Substitutions in an antibody Fv against RNA polymerase subunit Rpo5

The surface this antibody covered on DNA-directed RNA polymerase subunit Rpo5 ran from a helical stretch across several strands and their loops, mixing aromatic and aliphatic side chains with lysines, arginines and histidines. All structures and binding changes described here were computed predictions rather than experimental observations.

Target sequence: MKRFAVQDHELVPEHILLTPEEAQQVLMQYGVEARHLPKIHVTDPVAKEIGAKVGDIIKIKRKSPTAKESIFYRLVID

Starting Fv: VH: QITLKESGPTLVKPTQTLTLTCTFSGFSLSSSYWVASWIRQPPGKALEWLALINSSDVKYNNPSLKSRLTVTKDTSKNQVVLTMTNMDPVDTATYYCARSYDYSPLEYWGQGTLVTVSS VL: DIQMTQSPSSLSTSVGDRVTITCRASQGISDALAWYQQKPGKAPKLLIYEADTLASGVASRFSGSGSGTDFTFTISSLQPEDVATYFCQQYFFEISTFGQGTKLEIK

Structure prediction before any mutation:
């Protein structure tokens, strides 16, 4: 059963592994350190699929029902 | 269809440890991409986020309370458990559990349980 | 921690009036901002997520806008059943934070 009623669509968010330079730009843009970002384990199937390593930052792009694109970030941890 | 219910004591004495359980129905904790959160609200006051645990067992506690809080999950019982040590009268509040789908806001809330801390 | 400053703290207005509540984040949070309605003795109810997207089953008189640090919640025409406390929440960072709430009353 699909649980997520507020986003009433099949959602497979795009996961993009950032380069170190891109990751640094994101941290500077939001004025935070990597440790302040929500986490994802390096063993997570999605992290494995995109070749993420511990310490990498993943950019996540999700389209809403209105086709607006929402951007989120995750820090890869062990 | 998805429901959450908080259970545990409604009266706790100062210094005691509070244990609250959130039981999920209509949704399995063995699935992926969920986040369960605990939030409290003192009578007449603002909501305060306490802690979260996600489907991958990533945990985070409110830094102002982090030494007092433990959150765990038991997928076989479809439950998330909050433990809060050294309770004080200022911790009197309604305690809610809530669930989000990964990268989303808190759509599903339990009804809340009032926990009173007094002698 | 990300602070969410919500204003006004309380508001008293008439049925049919336009209501505007603002929420300001101490740091950029993209559009990861939700608005909740809470009536006395009840759990919060999600109205708007990702700043401007109406949750399922929510009346169209409710709307949201904003991105980055400045966000606005609007009720286009206040109804009697809208008497409640409204609050915002950021969910962009690992530690989620709520605004202090706006108590809305009818004159």
């Amino acid at each position: 059963m699909k649980r997520f009623a507020v986003q009433d669509h099949e959602l497979v968010p795009e996961h993009i592994l950032l380069t170190p330079e891109e990751a640094q730009q994101v941290l500077m843009q939001y004025g935070v350190e990597a440790r302040h970002l929500p986490k994802i384990h390096v063993t997570d199937p999605v992290a494995k699929e995109i070749g993420a390593k511990v310490g990498d930052i993943i950019k996540i792009k999700r389209k809403s029902p209105t086709a607006k694109e929402s951007i989120f970030y995750r820090l890869v941890i062990d | 269809q998805i429901t959450l219910k908080e259970s545990g004591p409604t009266l706790v004495k100062p210094t005691q440890t509070l244990t609250l359980t959130c039981t999920f129905s209509g949704f399995s904790l063995s699935s992926s991409y969920w986040v369960a959160s605990w939030i409290r609200q003192p009578p007449g006051k603002a909501l305060e986020w306490l802690a979260l645990i996600n489907s991958s067992d990533v945990k985070y506690n409110n830094p102002s309370l982090k030494s007092r809080l433990t959150v765990t999950k038991d997928t076989s019982k479809n439950q998330v458990v909050l433990t809060m040590t050294n309770m004080d009268p200022v911790d009197t509040a309604t305690y809610y559990c809530a669930r989000s789908y990964d990268y989303s806001p808190l759509e599903y809330w339990g009804q809340g349980t009032l926990v009173t801390v007094s002698s | 921690d990300i602070q969410m400053t919500q204003s006004p703290s309380s508001l008293s207005t008439s049925v049919g009036d336009r209501v505007t509540i603002t929420c300001r984040a101490s740091q950029g949070i993209s559009d990861a901002l939700a608005w909740y309605q809470q009536k006395p003795g009840k759990a919060p109810k999600l109205l708007i997520y990702e700043a401007d997207t109406l949750a399922s089953g929510v009346a169209s008189r409710f709307s949201g806008s904003g991105s980055g640090t400045d966000f606005t919640f609007t009720i286009s025409s206040l109804q009697p059943e809208d008497v409640a406390t409204y609050f915002c929440q950021q969910y962009f960072f690992e530690i989620s934070t709520f605004g202090q709430g706006t108590k809305l009353e009818i004159k």

Numbering is sequential along each chain, with no antibody scheme applied. Each variant was built on and compared with the best design up to that point, called the reference.

The first variant was light Glu50Leu, in CDR-L2. The glutamate formed a salt bridge with target Arg62, hydrogen bonded to and lay against Ser70, and used its backbone to hydrogen bond to Lys68. Predicted affinity was essentially unchanged, so the starting design remained the reference. Leucine kept the backbone bond and rested against target Ser70 and Phe72. The added nonpolar contact may have offset the lost polar ones.

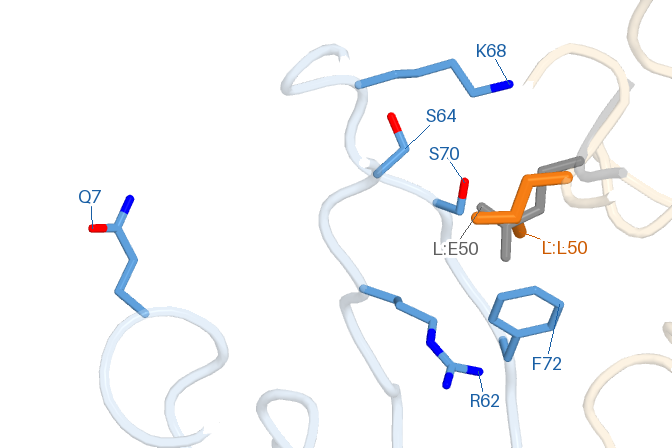
Light Glu50Leu beside target Arg62, Lys68, Ser70 and Phe72, with the old side chain in gray, the new one in orange and target residues in blue. Only one of the repeated predictions is pictured each time, with dashes for its possible hydrogen bonds; a bond that most other predictions lack is treated as absent in the text.

Light Phe92Val changed a CDR-L3 residue whose ring sat against target Tyr30, Phe72 and Tyr73. The predicted effect was negative, and phenylalanine stayed. The complex could not be modelled reliably, so the contacts of valine were unknown. A short, branched side chain plausibly could not span that aromatic patch.

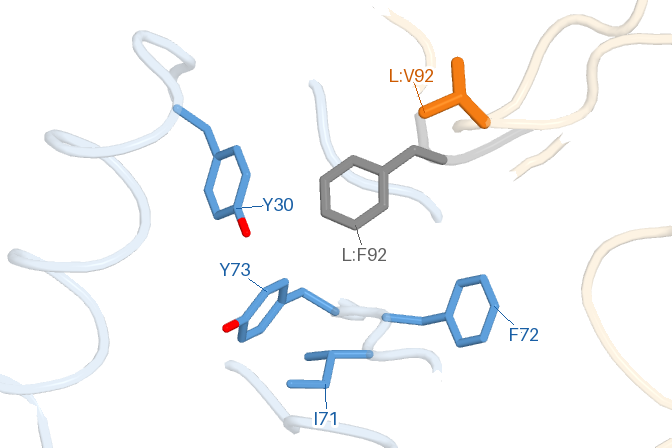
Light Phe92Val with target Tyr30, Phe72 and Tyr73.

Heavy Ser100Thr added a methyl group to a CDR-H3 serine that had no persistent contact with the target. Predicted affinity hardly moved, and the substitution was not kept. Threonine did not engage the target either, which probably explained the indifference.

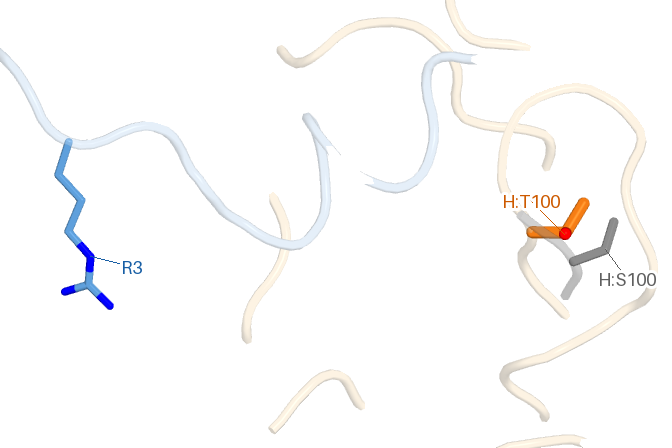
Heavy Ser100Thr with target Arg3.

In light Glu94Ala, the original CDR-L3 glutamate lay against target Pro38 and Lys39, formed a salt bridge with that lysine, and shared a main-chain hydrogen bond with His36. Predicted affinity was higher, and this variant became the reference. Alanine retained the His36 bond and the Pro38 contact but gave up Lys39, while heavy Ser104 gained a hydrogen bond to target Arg62. The salt bridge was evidently dispensable, perhaps because it did not repay the cost of stripping water from a carboxylate next to a proline.

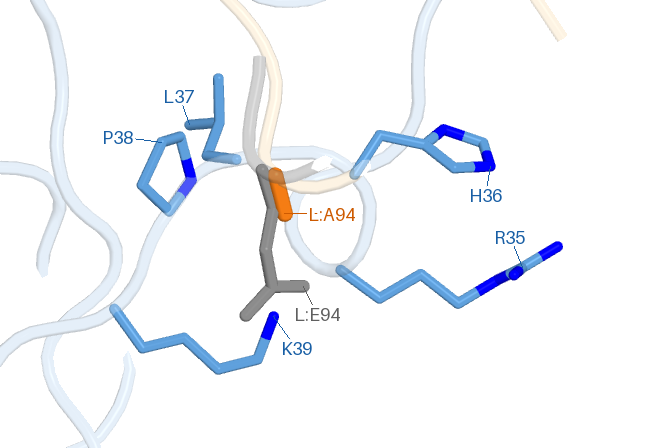
Light Glu94Ala with target His36, Pro38 and Lys39.

Light Ala94Leu then enlarged that alanine, which touched target Pro38 and bonded to the His36 backbone. The predicted effect was positive, and leucine was carried forward. Its partners were the same as those of alanine, and elsewhere heavy Tyr60 lost its hydrogen bond and packing with target Lys39. These contacts did not explain the gain, although a larger nonpolar side chain might have covered the proline more fully.

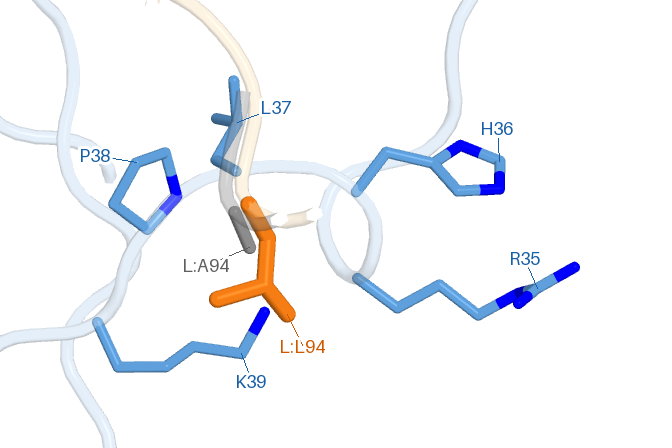
Light Ala94Leu with target His36, Leu37, Pro38 and Lys39.

Light Phe92Leu put an aliphatic side chain in place of the ring that met target Tyr30, Phe72 and Tyr73. Predicted affinity was much lower, and the reference stood. Leucine still reached Tyr30 and Phe72 on the target but missed Tyr73. Hydrophobicity alone seemed insufficient here, with the reach and flat shape of the ring probably mattering as well.

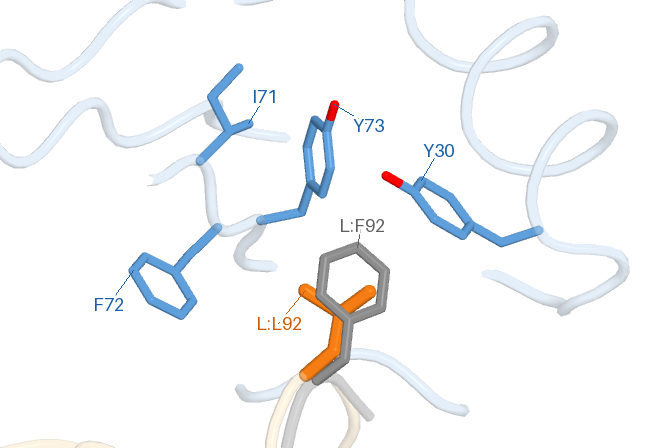
Light Phe92Leu among target Tyr30, Phe72 and Tyr73.

Heavy Tyr103Glu altered a CDR-H3 tyrosine that leaned on target Pro38 and Arg74. The predicted effect was strongly negative, so tyrosine was retained. Glutamate still touched Pro38 and even formed a salt bridge with Arg74. An aromatic ring offers a broad face to proline and arginine side chains, and a charge pair apparently could not replace it.

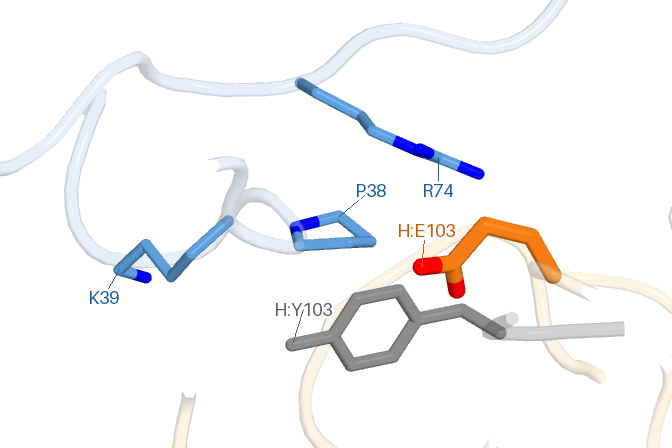
Heavy Tyr103Glu with target Pro38, Lys39 and Arg74.

Light Phe92Trp placed a larger ring system where phenylalanine contacted target Tyr30, Phe72 and Tyr73. This variant had far lower predicted affinity and was dropped. No dependable binding geometry emerged, leaving no new contacts to interpret. The indole may simply have been too bulky for the space.

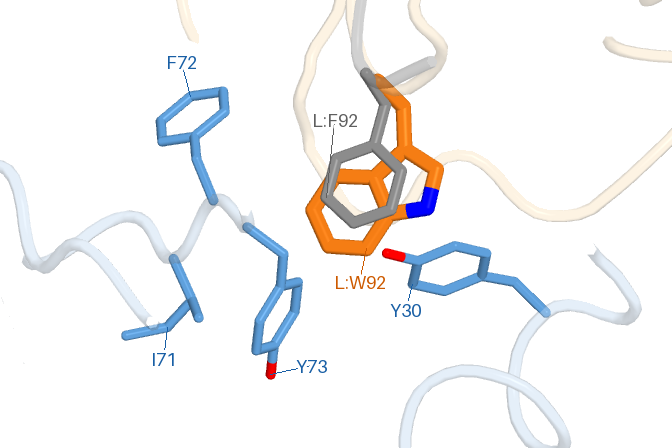
Light Phe92Trp with target Tyr30, Ile71, Phe72 and Tyr73.

Next came light Glu50Val. In the current reference, the glutamate paired with target Arg62, lay against Ser70 and Phe72, and made its backbone hydrogen bond to Lys68. Predicted affinity was lower, and glutamate stayed. Valine preserved only the backbone bond, suggesting that it was too short to supply packing in exchange for the salt bridge.

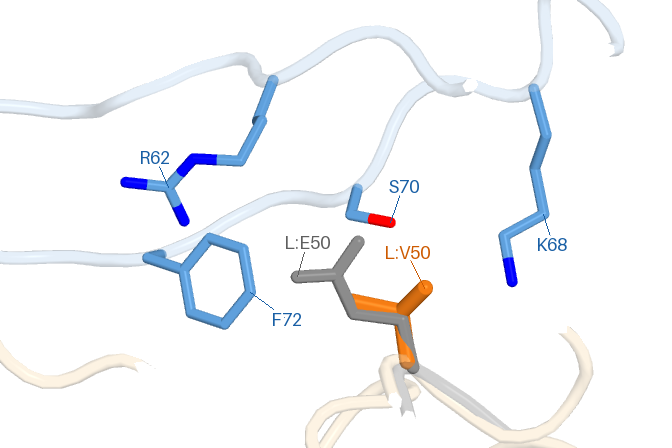
Light Glu50Val with target Arg62, Lys68, Ser70 and Phe72.

Light Glu50Thr put a small polar residue at the same site, where glutamate engaged target Arg62, Lys68, Ser70 and Phe72. The predicted effect was negative, leaving the reference as it was. Like valine, threonine held only the backbone bond to Lys68. Its hydroxyl found no steady partner on the target, so it probably shared valine's lack of reach.

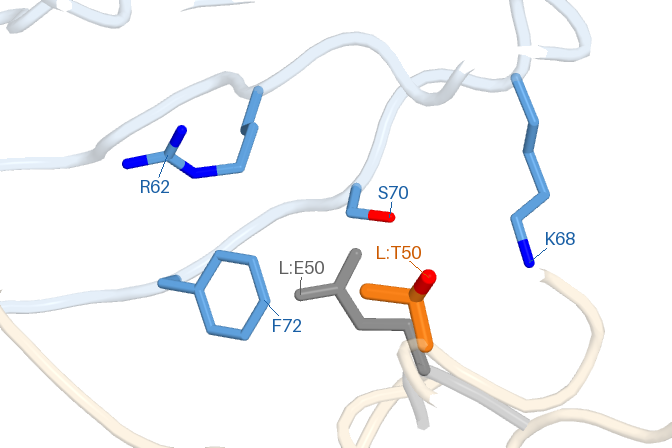
Light Glu50Thr beside target Arg62, Lys68, Ser70 and Phe72.

Light Asp31Glu lengthened a CDR-L1 acid by one methylene. The aspartate nestled against target Lys68 and Ser70, with a salt bridge to the former and a hydrogen bond to the latter. Predicted affinity came out much lower, and aspartate was kept. Glutamate only grazed target Lys68, Glu69 and Ser70, and light Glu50 lost its backbone bond to Lys68. Since the charge was unchanged, this polar network appeared to depend on side-chain length.

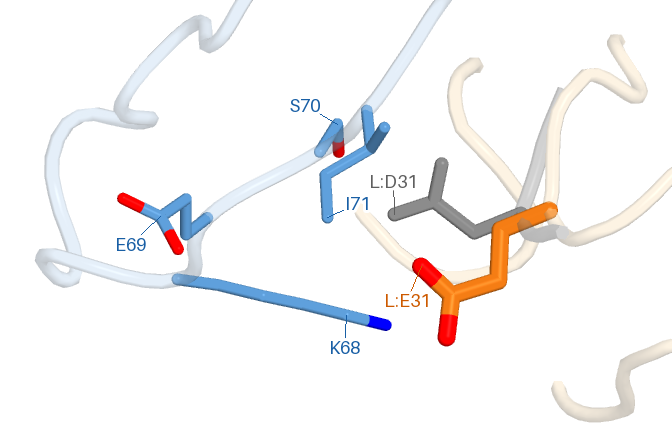
Light Asp31Glu with target Lys68, Glu69 and Ser70.

Heavy Tyr103Ser exchanged the ring lying on target Pro38 and Arg74 for a small hydroxyl side chain. The predicted effect was large and negative, and the variant was set aside. Serine made only glancing contact with Arg74, and the antibody shifted on the target. Heavy Tyr33 picked up target Val46, and heavy Ser56 traded its backbone hydrogen bond to target His41 for a hydrogen bond to Asp44. Light Phe92 and Phe93 lost contact with target Phe72 and Tyr30, respectively. The tyrosine therefore seemed to help set the orientation of the whole Fv.

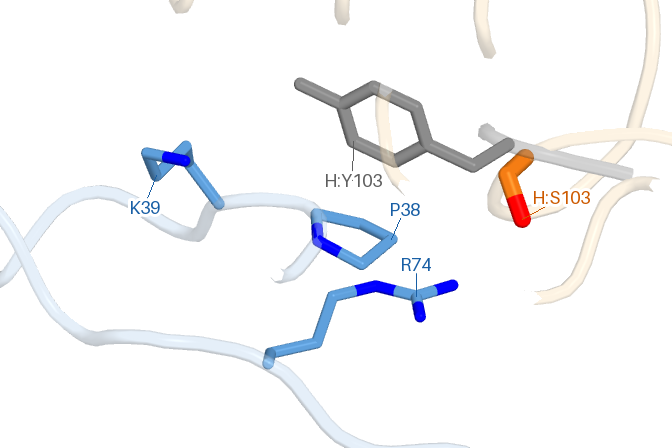
Heavy Tyr103Ser with target Pro38, Lys39 and Arg74.

Light Glu50Gln swapped in a neutral amide for the carboxylate that paired with target Arg62, on a side chain that also touched Ser70 and Phe72. Predicted affinity was lower, so the reference did not change. Glutamine kept the backbone bond to target Lys68 and both touched and hydrogen bonded to Ser70, but lost Arg62 and Phe72. Every replacement here had lost the salt bridge, and only leucine, which reached Phe72, had broken even. That suggested compensation by packing, though leucine was tested on an earlier reference.

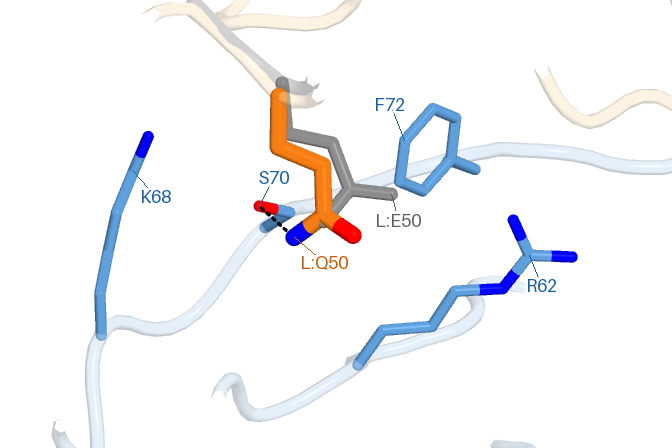
Light Glu50Gln with target Arg62, Lys68, Ser70 and Phe72.

Heavy Tyr103Phe removed the hydroxyl from the tyrosine that contacted target Pro38 and Arg74. The predicted effect was negative, though less so than with glutamate or serine, and tyrosine remained. Phenylalanine stayed against Arg74 but no longer met Pro38. The ring seemed to provide part of what this site needed, and the hydroxyl may have helped position it, although it had no identified hydrogen bond to the target.

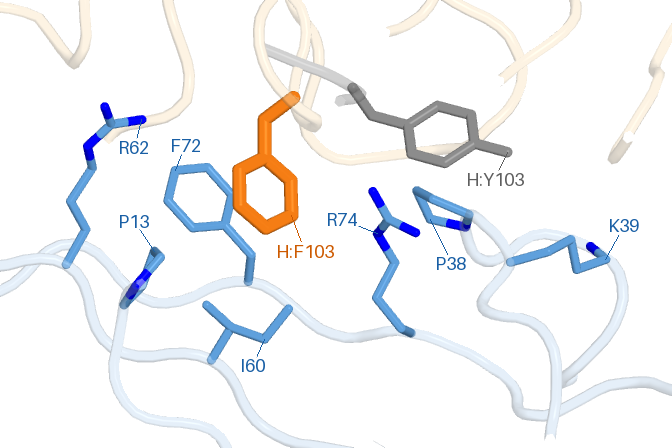
Heavy Tyr103Phe with target residues including Pro38, Arg62, Phe72 and Arg74.

Heavy Val58Tyr introduced an aromatic residue in CDR-H2, where valine touched target Lys39 and His41. Predicted affinity was higher, making this the new reference. Tyrosine kept the Lys39 contact and reached target Ile77 in place of His41. Meanwhile, heavy Asn54 gained a hydrogen bond to target His41 as heavy Ser56 lost its backbone bond to that residue. The longer side chain probably covered more nonpolar surface, though the rearranged hydrogen bonds could also have contributed.

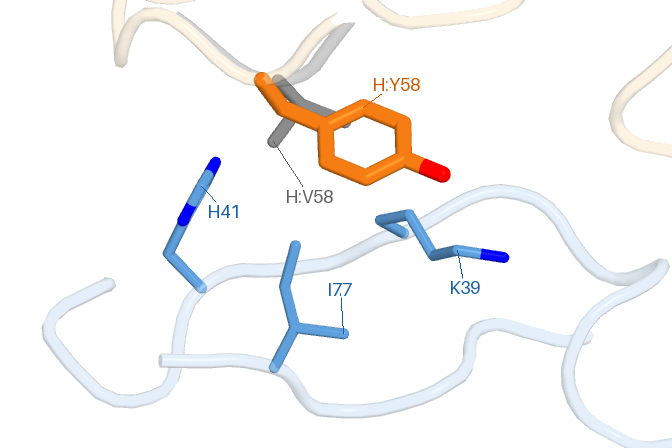
Heavy Val58Tyr with target Lys39, His41 and Ile77.

Heavy Ser56Lys changed a nearby CDR-H2 serine that now simply rested against target His41. The predicted effect was positive, and lysine joined the reference. It lay against the same histidine with no new salt bridge, while heavy Tyr103 lost its packing with target Arg74. The contacts gave no clear reason for the gain, though lysine's long aliphatic stem may have covered the histidine better.

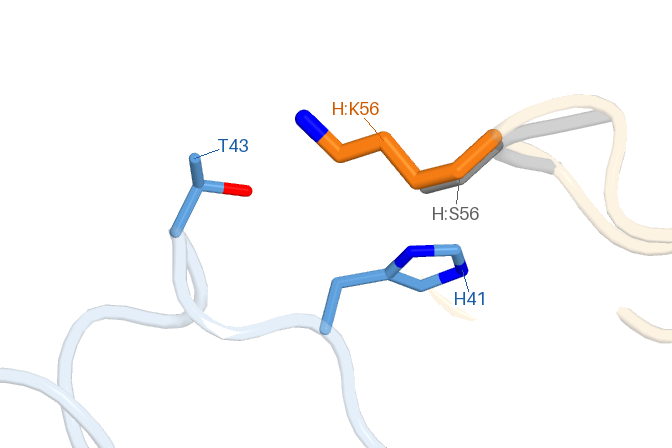
Heavy Ser56Lys with target His41 and Thr43.

Light Tyr49Phe took the hydroxyl off a framework tyrosine that had touched target Val6 in the starting design but had no consistent partner in the reference. The predicted effect was neutral, and tyrosine was left in place. Phenylalanine also made no lasting contact, so the hydroxyl probably contributed little to the interface.

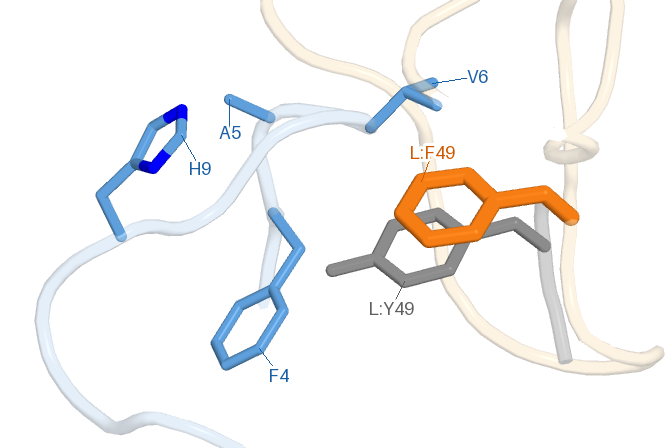
Light Tyr49Phe with target Phe4, Val6 and His9.

Heavy Tyr108Ala trimmed a CDR-H3 tyrosine that had no stable contact with the target. Predicted affinity stayed about level, and the substitution was not adopted. Alanine likewise found no partner, consistent with a position outside the working interface.

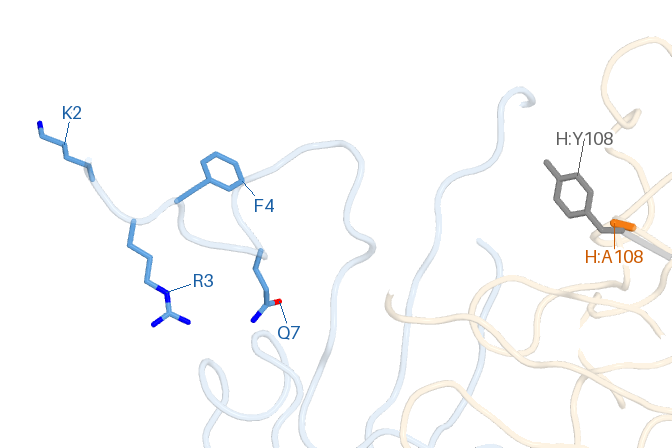
Heavy Tyr108Ala with target Arg3, Phe4 and Gln7.

The best design overall combined heavy Ser56Lys/Val58Tyr with light Glu94Leu. Its predicted affinity was much higher than that of the starting Fv, and its interface was modelled with confidence.

Final Fv: VH: QITLKESGPTLVKPTQTLTLTCTFSGFSLSSSYWVASWIRQPPGKALEWLALINSKDYKYNNPSLKSRLTVTKDTSKNQVVLTMTNMDPVDTATYYCARSYDYSPLEYWGQGTLVTVSS VL: DIQMTQSPSSLSTSVGDRVTITCRASQGISDALAWYQQKPGKAPKLLIYEADTLASGVASRFSGSGSGTDFTFTISSLQPEDVATYFCQQYFFLISTFGQGTKLEIK

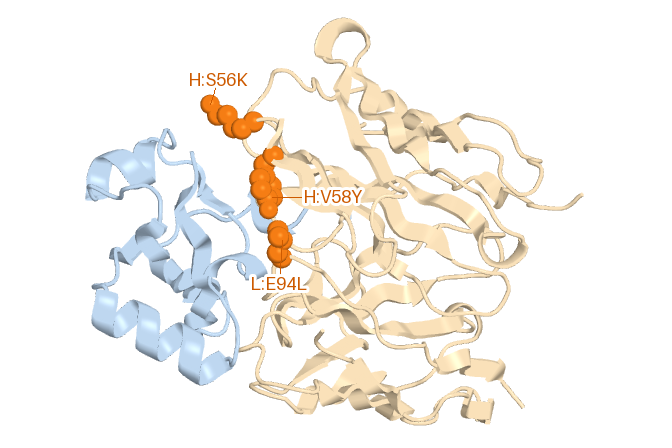
The whole final complex, with the target in pale blue, the antibody in pale orange and the side chains that differ from the start as orange spheres.

Taken together, the predictions favored a binder that met this target with aromatic residues of particular shapes. Light position 92 called for phenylalanine, which ended up against target Tyr30 and Tyr73. It was flanked by light Tyr91 on target Phe72 and light Phe93 on target Tyr30 and Val32, though neither neighbor was varied. Heavy position 103 called for tyrosine, which in the final model lay on target Pro38 and Lys39.

Around target Lys68, Ser70 and Arg62, the predictions favored well-placed acids: aspartate at light 31 and glutamate at light 50, where leucine was the only tolerated alternative tried. The predicted gains came from a nonpolar residue at light 94 beside target Pro38, with leucine preferred to alanine, from tyrosine at heavy 58 reaching target Ile77, and from lysine at heavy 56 against target His41.

The choices to avoid, by these predictions, were aliphatic or oversized residues at light 92, loss of the ring or hydroxyl at heavy 103, a longer acid at light 31, and short branched residues or an amide at light 50. Placing an acid opposite every basic target residue was also disfavored, since glutamate formed a salt bridge at both light 94 and heavy 103, yet uncharged residues gave higher predicted affinity at each.